Side-chain swaps in a minibinder against a Helcococcus metallo-endopeptidase

The target was an ImmA/IrrE family metallo-endopeptidase from Helcococcus, possibly a single domain of the full protein. The site consisted mainly of strands, together with nearby loop and helix residues.

Target sequence: MKWIDEILVGLVESVSNNVYEILNELNIYYFAVDPDNSVLKGNLAVYNRIGGFECIYYSNDIVNKEYVLAHEIGHAVLHTEESEIFYNPLLNKSKMEREADYFATKLLYNDYKIEDGIETTQQLANKLGIKEDFIKFIIEK

Starting minibinder, 91 residues: SSELFERLESIALELMSFLNRKIRKARSASEDDEEAVRRRSELERLFAKFMQILAIFEDSDDDDDDDPDFDDDDFEEFLDAIREFRRYAER

Predicted structure:
């Protein structure tokens, strides 16, 4: 996903790869809520645009908070109202989710050095706290 | 009435703009300053309340009038948020 890589380089160079610094720079609020709060709509987190403001609601019991926030930053940056005109809403939801997962994985783990004793993609995924399917985003180049 | 909802939405947007400016100023305070952190958290909680209220207004965009979009509990929560804002503004 070459276009996402270019956005990631620009973001990291102008701000950082720290999700809290990025959220502060972009003026994106983030609020912890109970896991059963209806605002989450059954998800671990959601990104909303309301009244010209941007926020992330996230479940207060999540394990990999930085990944979850990075995923929602991916929606904020990649899936703007202008860019959404290029997406078919019924067919493109899984594509948008995959793009946000690519963004989050590359933002957090692009420079990760694989430790001795990690020999499989499942072992690496367990170490990083992400799905095994996403390991390909950081080992393929 | 539609005119009432427009007025409530306008008030919420103005208060959120004010709270946003205060929150951004408060972000520069040291995390070691417990009082500044607590005040920032209070501002953020108020902002979140008004943002949830705006979500109700923006979701009422269809032709179907069967479901109430903004009930008495929502209005009371709006008034509570206004009262909290006034207490903050008077400090």

All structures and binding effects described here were computed, and none was measured. Each mutant was built on and compared with the current lead, the best design up to that point. Swaps always refer to the binder, and the target's residues are marked as such.

1. Met16Phe + Phe47Val put an aromatic ring on helix 1 and removed one from helix 2. The starting design could not be placed reliably on the target, so none of its residues had assignable contacts. The mutant underperformed in silico and was dropped. Its placement was also uncertain, and the effects of the two swaps could not be separated.

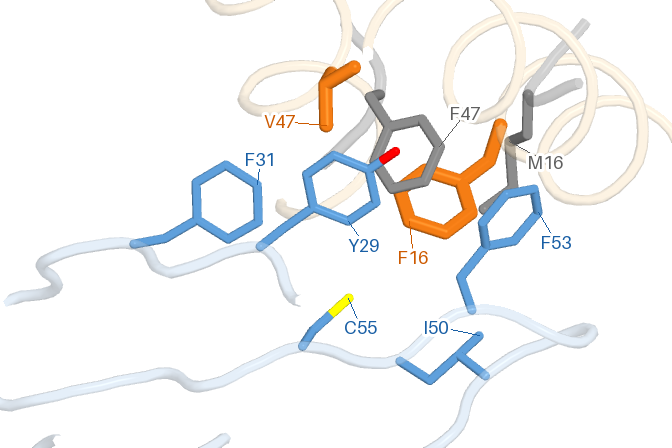
Met16Phe + Phe47Val, with old side chains in gray, new ones in orange, and target Tyr29, Phe31, Ile50, Phe53 and Cys55 in blue. Each close-up shows one of several predicted models, with close polar atoms joined by dashes; a bond that most other predictions lack is treated as absent in the text.

2. Gln52Leu replaced a polar helix 2 residue, whose partners were unknown, with a hydrophobic one of similar size. Predicted binding stayed about the same, and the swap was not kept. Leu52 lay against target Val39 and Tyr57, a reasonable chemical match that brought no clear advantage.

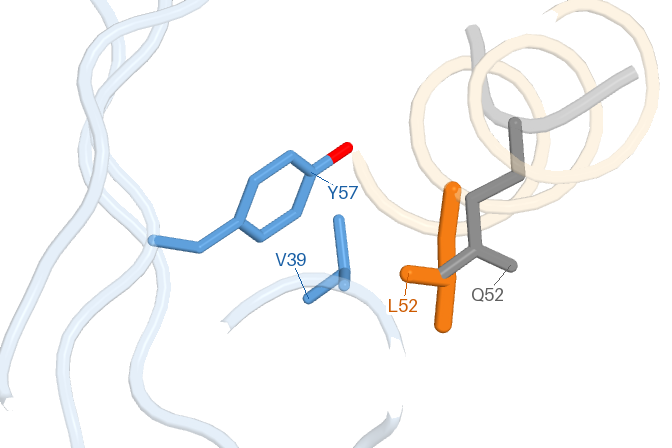
Gln52Leu beside target Val39 and Tyr57.

3. Phe47Tyr + Leu54Phe added a hydroxyl to one helix 2 side chain and enlarged another, neither with established contacts. The pair was predicted to diminish binding. No dependable binding mode emerged, so the cost could have come from the added polarity, the added bulk or both.

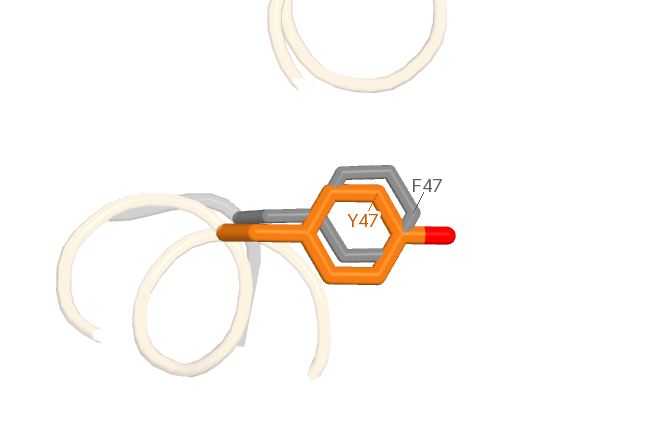
Phe47Tyr, with the old binder overlaid on the new pose and no target residue near enough to draw.

4. Arg27His exchanged a long, positively charged side chain on helix 1, with no defined partner, for a shorter and mostly neutral ring. It underperformed the current lead in silico. The complex remained poorly defined, which left lost reach or lost charge as untested explanations.

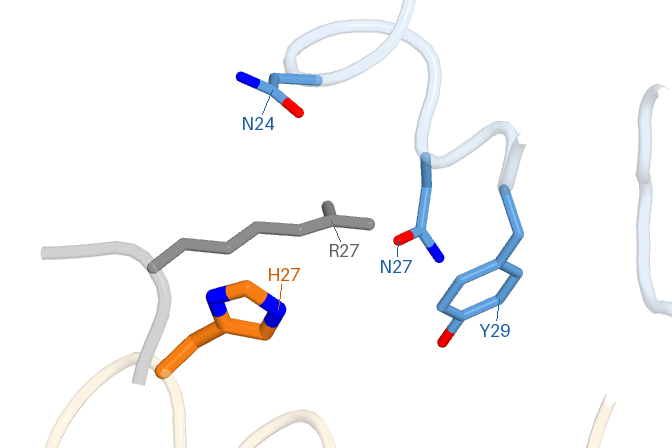
Arg27His with target Asn24, Asn27 and Tyr29.

5. Arg24Glu + Phe47Asp reversed a charge on helix 1 and replaced a helix 2 aromatic with a small acid. What the old residues touched was unknown. Together the swaps were predicted to diminish binding, and the binder found no trustworthy position. Aspartate is a poor substitute for a hydrophobic ring, but the charge reversal may have contributed too.

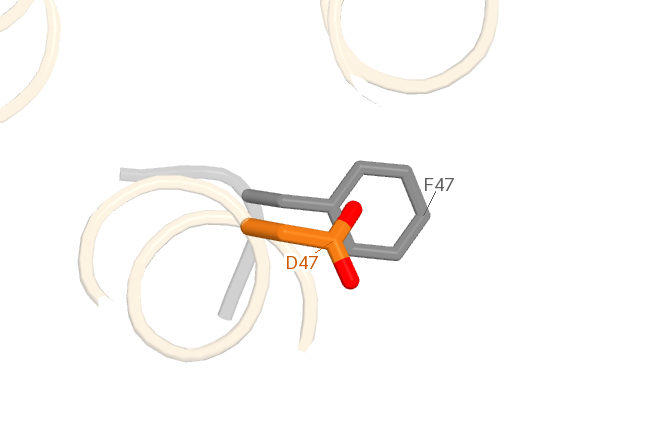
Phe47Asp, with the old binder superposed on the new pose and no target residue within drawing range.

6. Arg24Lys kept the positive charge at this helix 1 position, where the arginine's contacts were unresolved. In silico, the mutant underperformed. It yielded no reliable contacts, although the result suggested that charge alone was insufficient and that arginine's length or flat guanidinium group mattered.

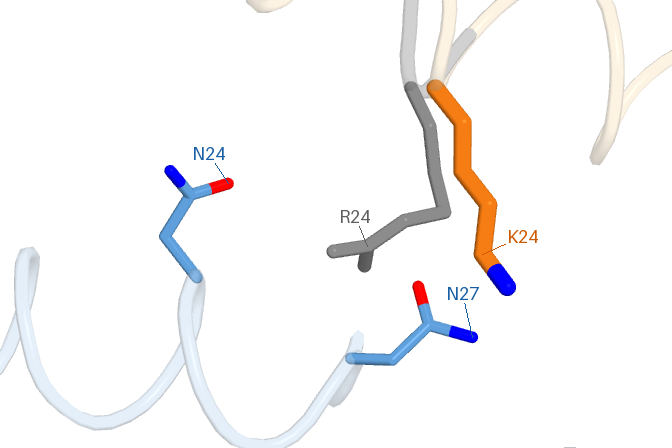
Arg24Lys near target Asn24 and Asn27.

7. Phe47Ile traded the helix 2 ring, still without known partners, for a smaller, branched hydrocarbon. This swap was predicted to diminish binding. The docking stayed ambiguous, but here the loss could be assigned to position 47 alone. Hydrophobicity was apparently not enough to replace the size or flat face of phenylalanine.

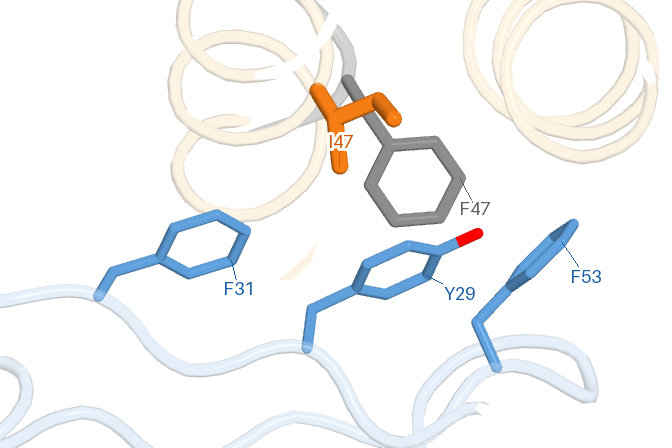
Phe47Ile with target Tyr29, Phe31 and Phe53.

8. Ala48Asp introduced a negative charge on helix 2, in place of a methyl group whose neighbours on the target were undetermined. The mutant underperformed in silico and had no credible placement. One possible reason was the cost of stripping water from a carboxylate without giving it a positive partner.

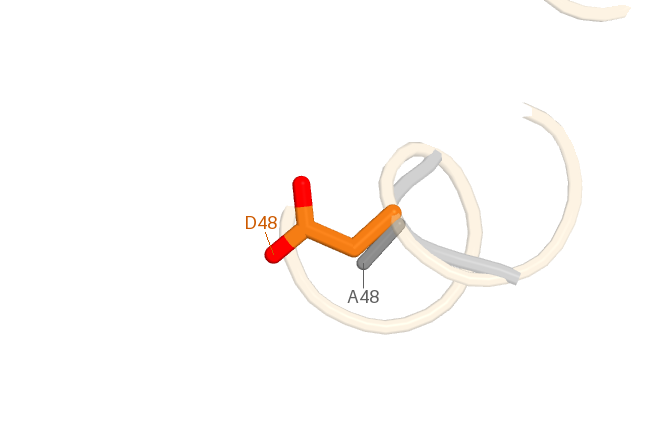
Ala48Asp, with the old binder laid over the new pose and no target residue close enough to show.

9. Ala55Tyr put a large aromatic side chain at another helix 2 alanine with no assigned contacts. Computed binding was essentially unchanged, so the starting design remained the current lead. The mutant's position was too uncertain to show what the tyrosine did.

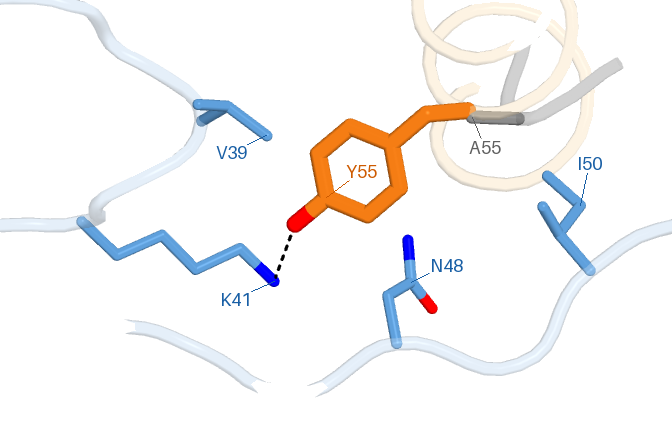
Ala55Tyr with target Val39, Lys41, Asn48 and Ile50.

10. Met51Phe replaced a flexible helix 2 side chain, its contacts likewise undefined, with a rigid ring. The mutant outperformed the starting design in silico and became the current lead. The binder now had a defined position, with Phe51 resting against target Asn48, Ile50, Phe53, Cys55 and Tyr57. The broad ring probably covered this largely hydrophobic strand surface better than methionine and gave the helix an anchor.

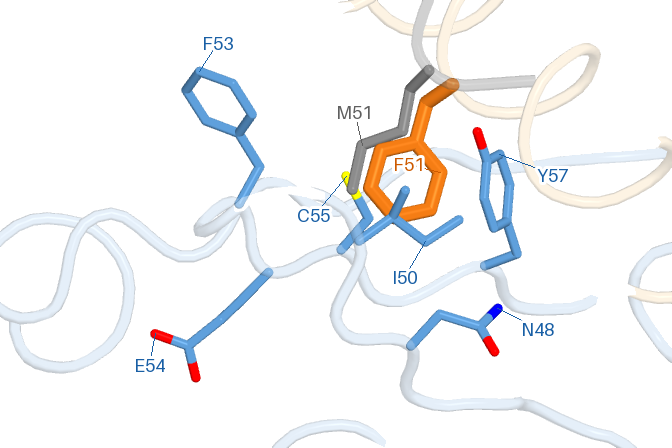
Met51Phe among target Asn48, Ile50, Phe53, Glu54, Cys55 and Tyr57.

11. Met16Leu altered a helix 1 residue that leaned on target Phe53 in the current lead. The swap was predicted to boost binding and was carried forward. Leu16 touched the same ring, so the contacts alone did not explain the gain. Leucine has fewer rotatable bonds and may have given up less freedom on packing.

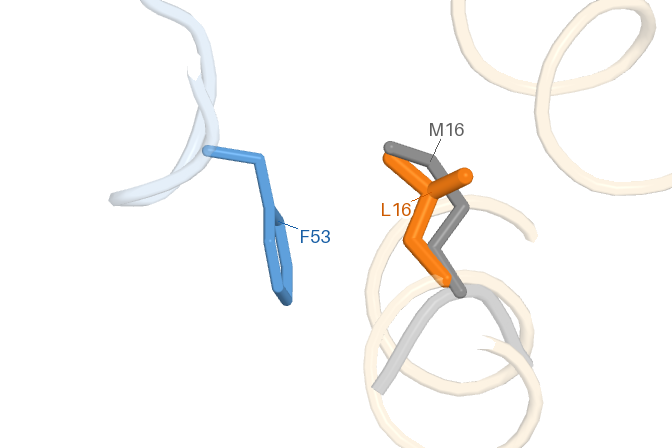
Met16Leu next to target Phe53.

12. Ala48Asn placed a neutral amide on helix 2, where alanine had touched target Phe31 and made a backbone hydrogen bond to target Tyr57. This mutant outperformed the current lead in silico and replaced it. Binder Asn48 kept those interactions and added a hydrogen bond to target Tyr57, while binder Gln52 lost contact with target Val39. The new bond plausibly outweighed that loss. An amide may also have suited these aromatic neighbours better than the similarly sized but charged aspartate, though that was tried on the starting design.

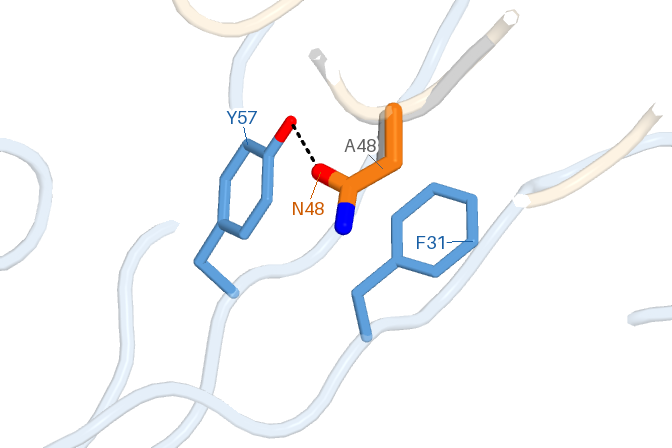
Ala48Asn with target Phe31 and Tyr57.

13. Glu58Tyr + Asp59Glu changed adjacent acids on helix 2. Glu58 had only grazed target Arg49 and Ile50, whereas Asp59 had formed a salt bridge with target Lys41. The mutant roughly matched the current lead in silico and was set aside. Tyr58 settled against target Ile50, and Glu59 touched target Lys41 without the salt bridge. Added packing may have offset the lost ion pair, or neither may have mattered much.

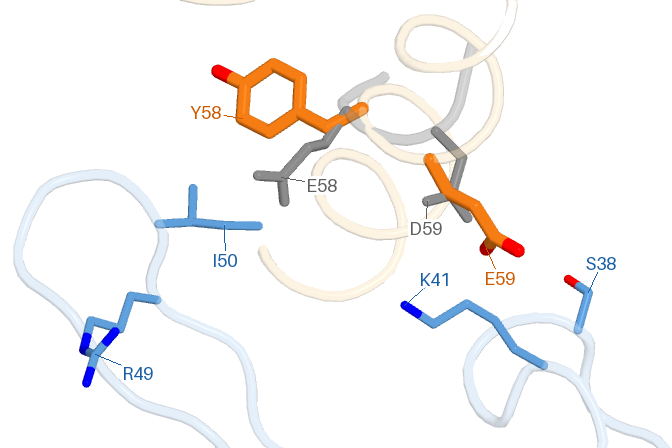
Glu58Tyr + Asp59Glu with target Ser38, Lys41, Arg49 and Ile50.

14. Leu54Val shortened a helix 2 side chain that rested on target Ile50. Predicted binding hardly moved, and leucine stayed. Val54 still reached target Ile50, which suggested that this contact tolerated aliphatic side chains of different sizes.

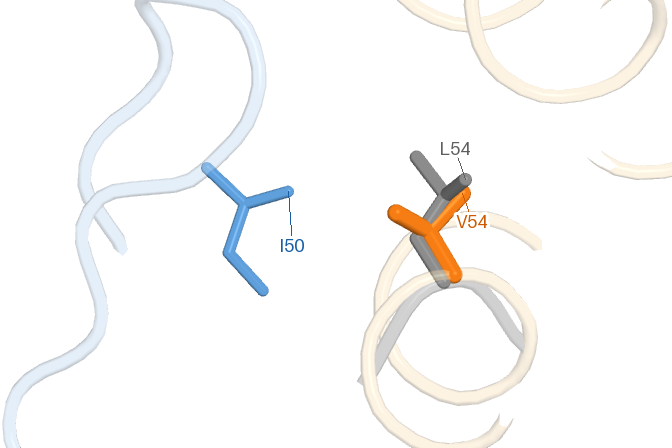
Leu54Val beside target Ile50.

15. Asp59Glu, now on its own, added a methylene to the helix 2 acid that paired with target Lys41. The swap was about neutral in silico and was not adopted. Glu59 merely brushed target Ser38 and Lys41. Because the salt bridge disappeared at no evident cost, it probably contributed little.

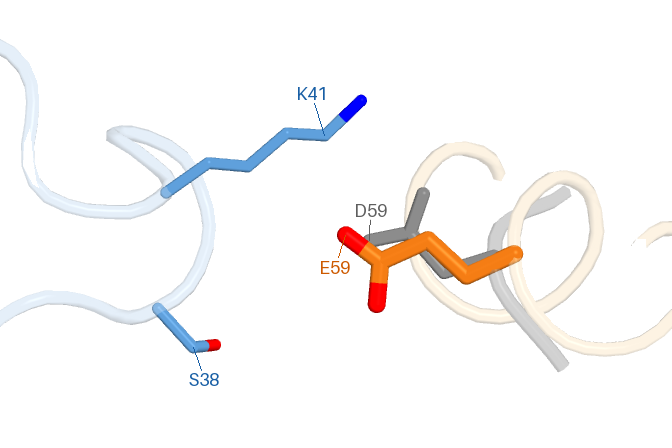
Asp59Glu near target Ser38 and Lys41.

16. Leu54Met + Ala55Ile changed neighbouring residues on helix 2. Leu54 had lain against target Ile50, while Ala55 had scarcely reached target Val39 and Ile50. The combination was predicted to boost binding and became the current lead. Met54 retained the contact with target Ile50, and Ile55 fitted against target Asn48, Ile50 and Tyr57. Isoleucine may have filled space that alanine left empty, but neither swap was tested alone. Size was perhaps not the whole explanation, since the larger Tyr55 had not helped the starting design.

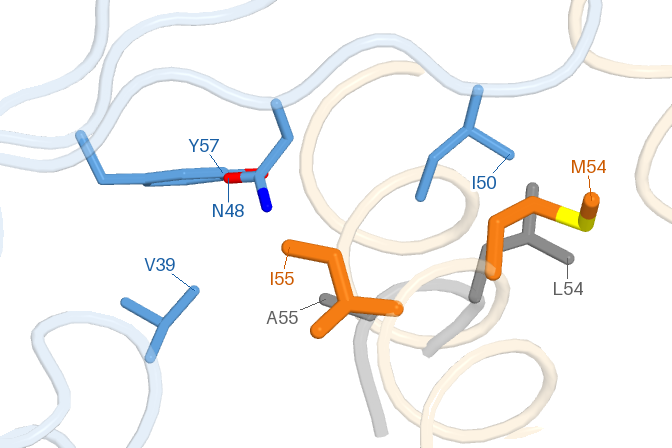
Leu54Met + Ala55Ile with target Val39, Asn48, Ile50 and Tyr57.

17. Gln52Leu + Met54Leu replaced the helix 2 glutamine that touched target Tyr57 and restored leucine where methionine met target Ile50. The mutant performed about level with the current lead in silico and was not kept. Leu52 contacted target Val39 and Tyr57, and Leu54 stayed on target Ile50, but binder Asn48 lost its backbone hydrogen bond to target Tyr57. The extra packing and the lost bond may have cancelled. The result also hinted that Met54 was not essential, although the accompanying swap left that open.

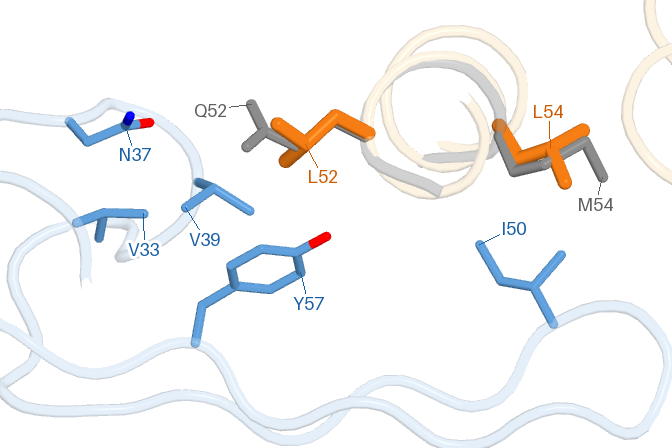
Gln52Leu + Met54Leu with target Val33, Asn37, Val39, Ile50 and Tyr57.

The best design overall was mutant 16, which carried Met16Leu + Ala48Asn + Met51Phe + Leu54Met + Ala55Ile. It outperformed the starting design in silico by a large margin, and its interface was predicted with confidence.

Final sequence: SSELFERLESIALELLSFLNRKIRKARSASEDDEEAVRRRSELERLFNKFFQIMIIFEDSDDDDDDDPDFDDDDFEEFLDAIREFRRYAER

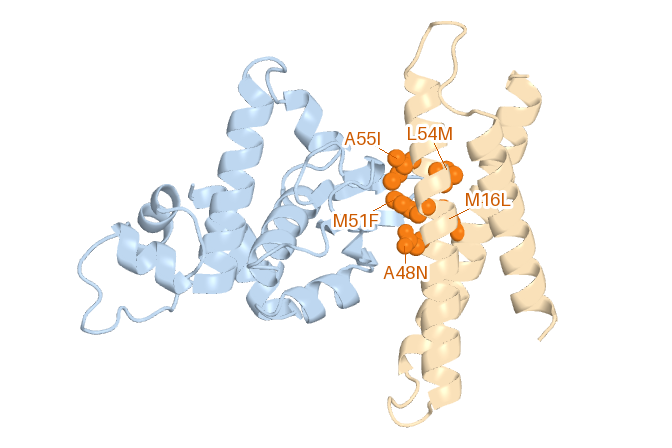
The whole final complex, with the target in pale blue, the binder in pale orange and the side chains that differ from the start as orange spheres.

The predictions favored a binder that covered the target's hydrophobic strand surface with helix 2. At the centre they favored phenylalanine at binder position 51, facing target Ile50, Phe53, Cys55 and Tyr57. They also favored keeping binder Phe47, which in the final model sat among target Tyr29, Phe31 and Phe53. Position 48 did best with a neutral amide able to hydrogen bond to target Tyr57. Isoleucine at 55, introduced together with methionine at 54, extended the hydrophobic patch, and position 54 appeared to accept leucine, valine or methionine against target Ile50.

On helix 1, the predictions favored leucine over methionine at position 16, which joined binder Leu13 on target Phe53. They also favored retaining both arginines: in the final model, binder Arg24 lay against target Asn27, and binder Arg27 hydrogen bonded to target Asn24 and Asn27. Binder Asn20 hydrogen bonded to target Asn27 and Tyr29, and binder Ile23 rested on that tyrosine, but these positions, like 13, were never varied.

The swaps tried at binder positions 52, 58 and 59 offered little predicted benefit, and the salt bridge to target Lys41 seemed dispensable. The changes to avoid were less certain, because all were tried on a starting design with no reliable placement. Within that limit, the predictions argued against replacing Phe47, putting an acid at 48, or exchanging Arg24 for lysine or Arg27 for histidine.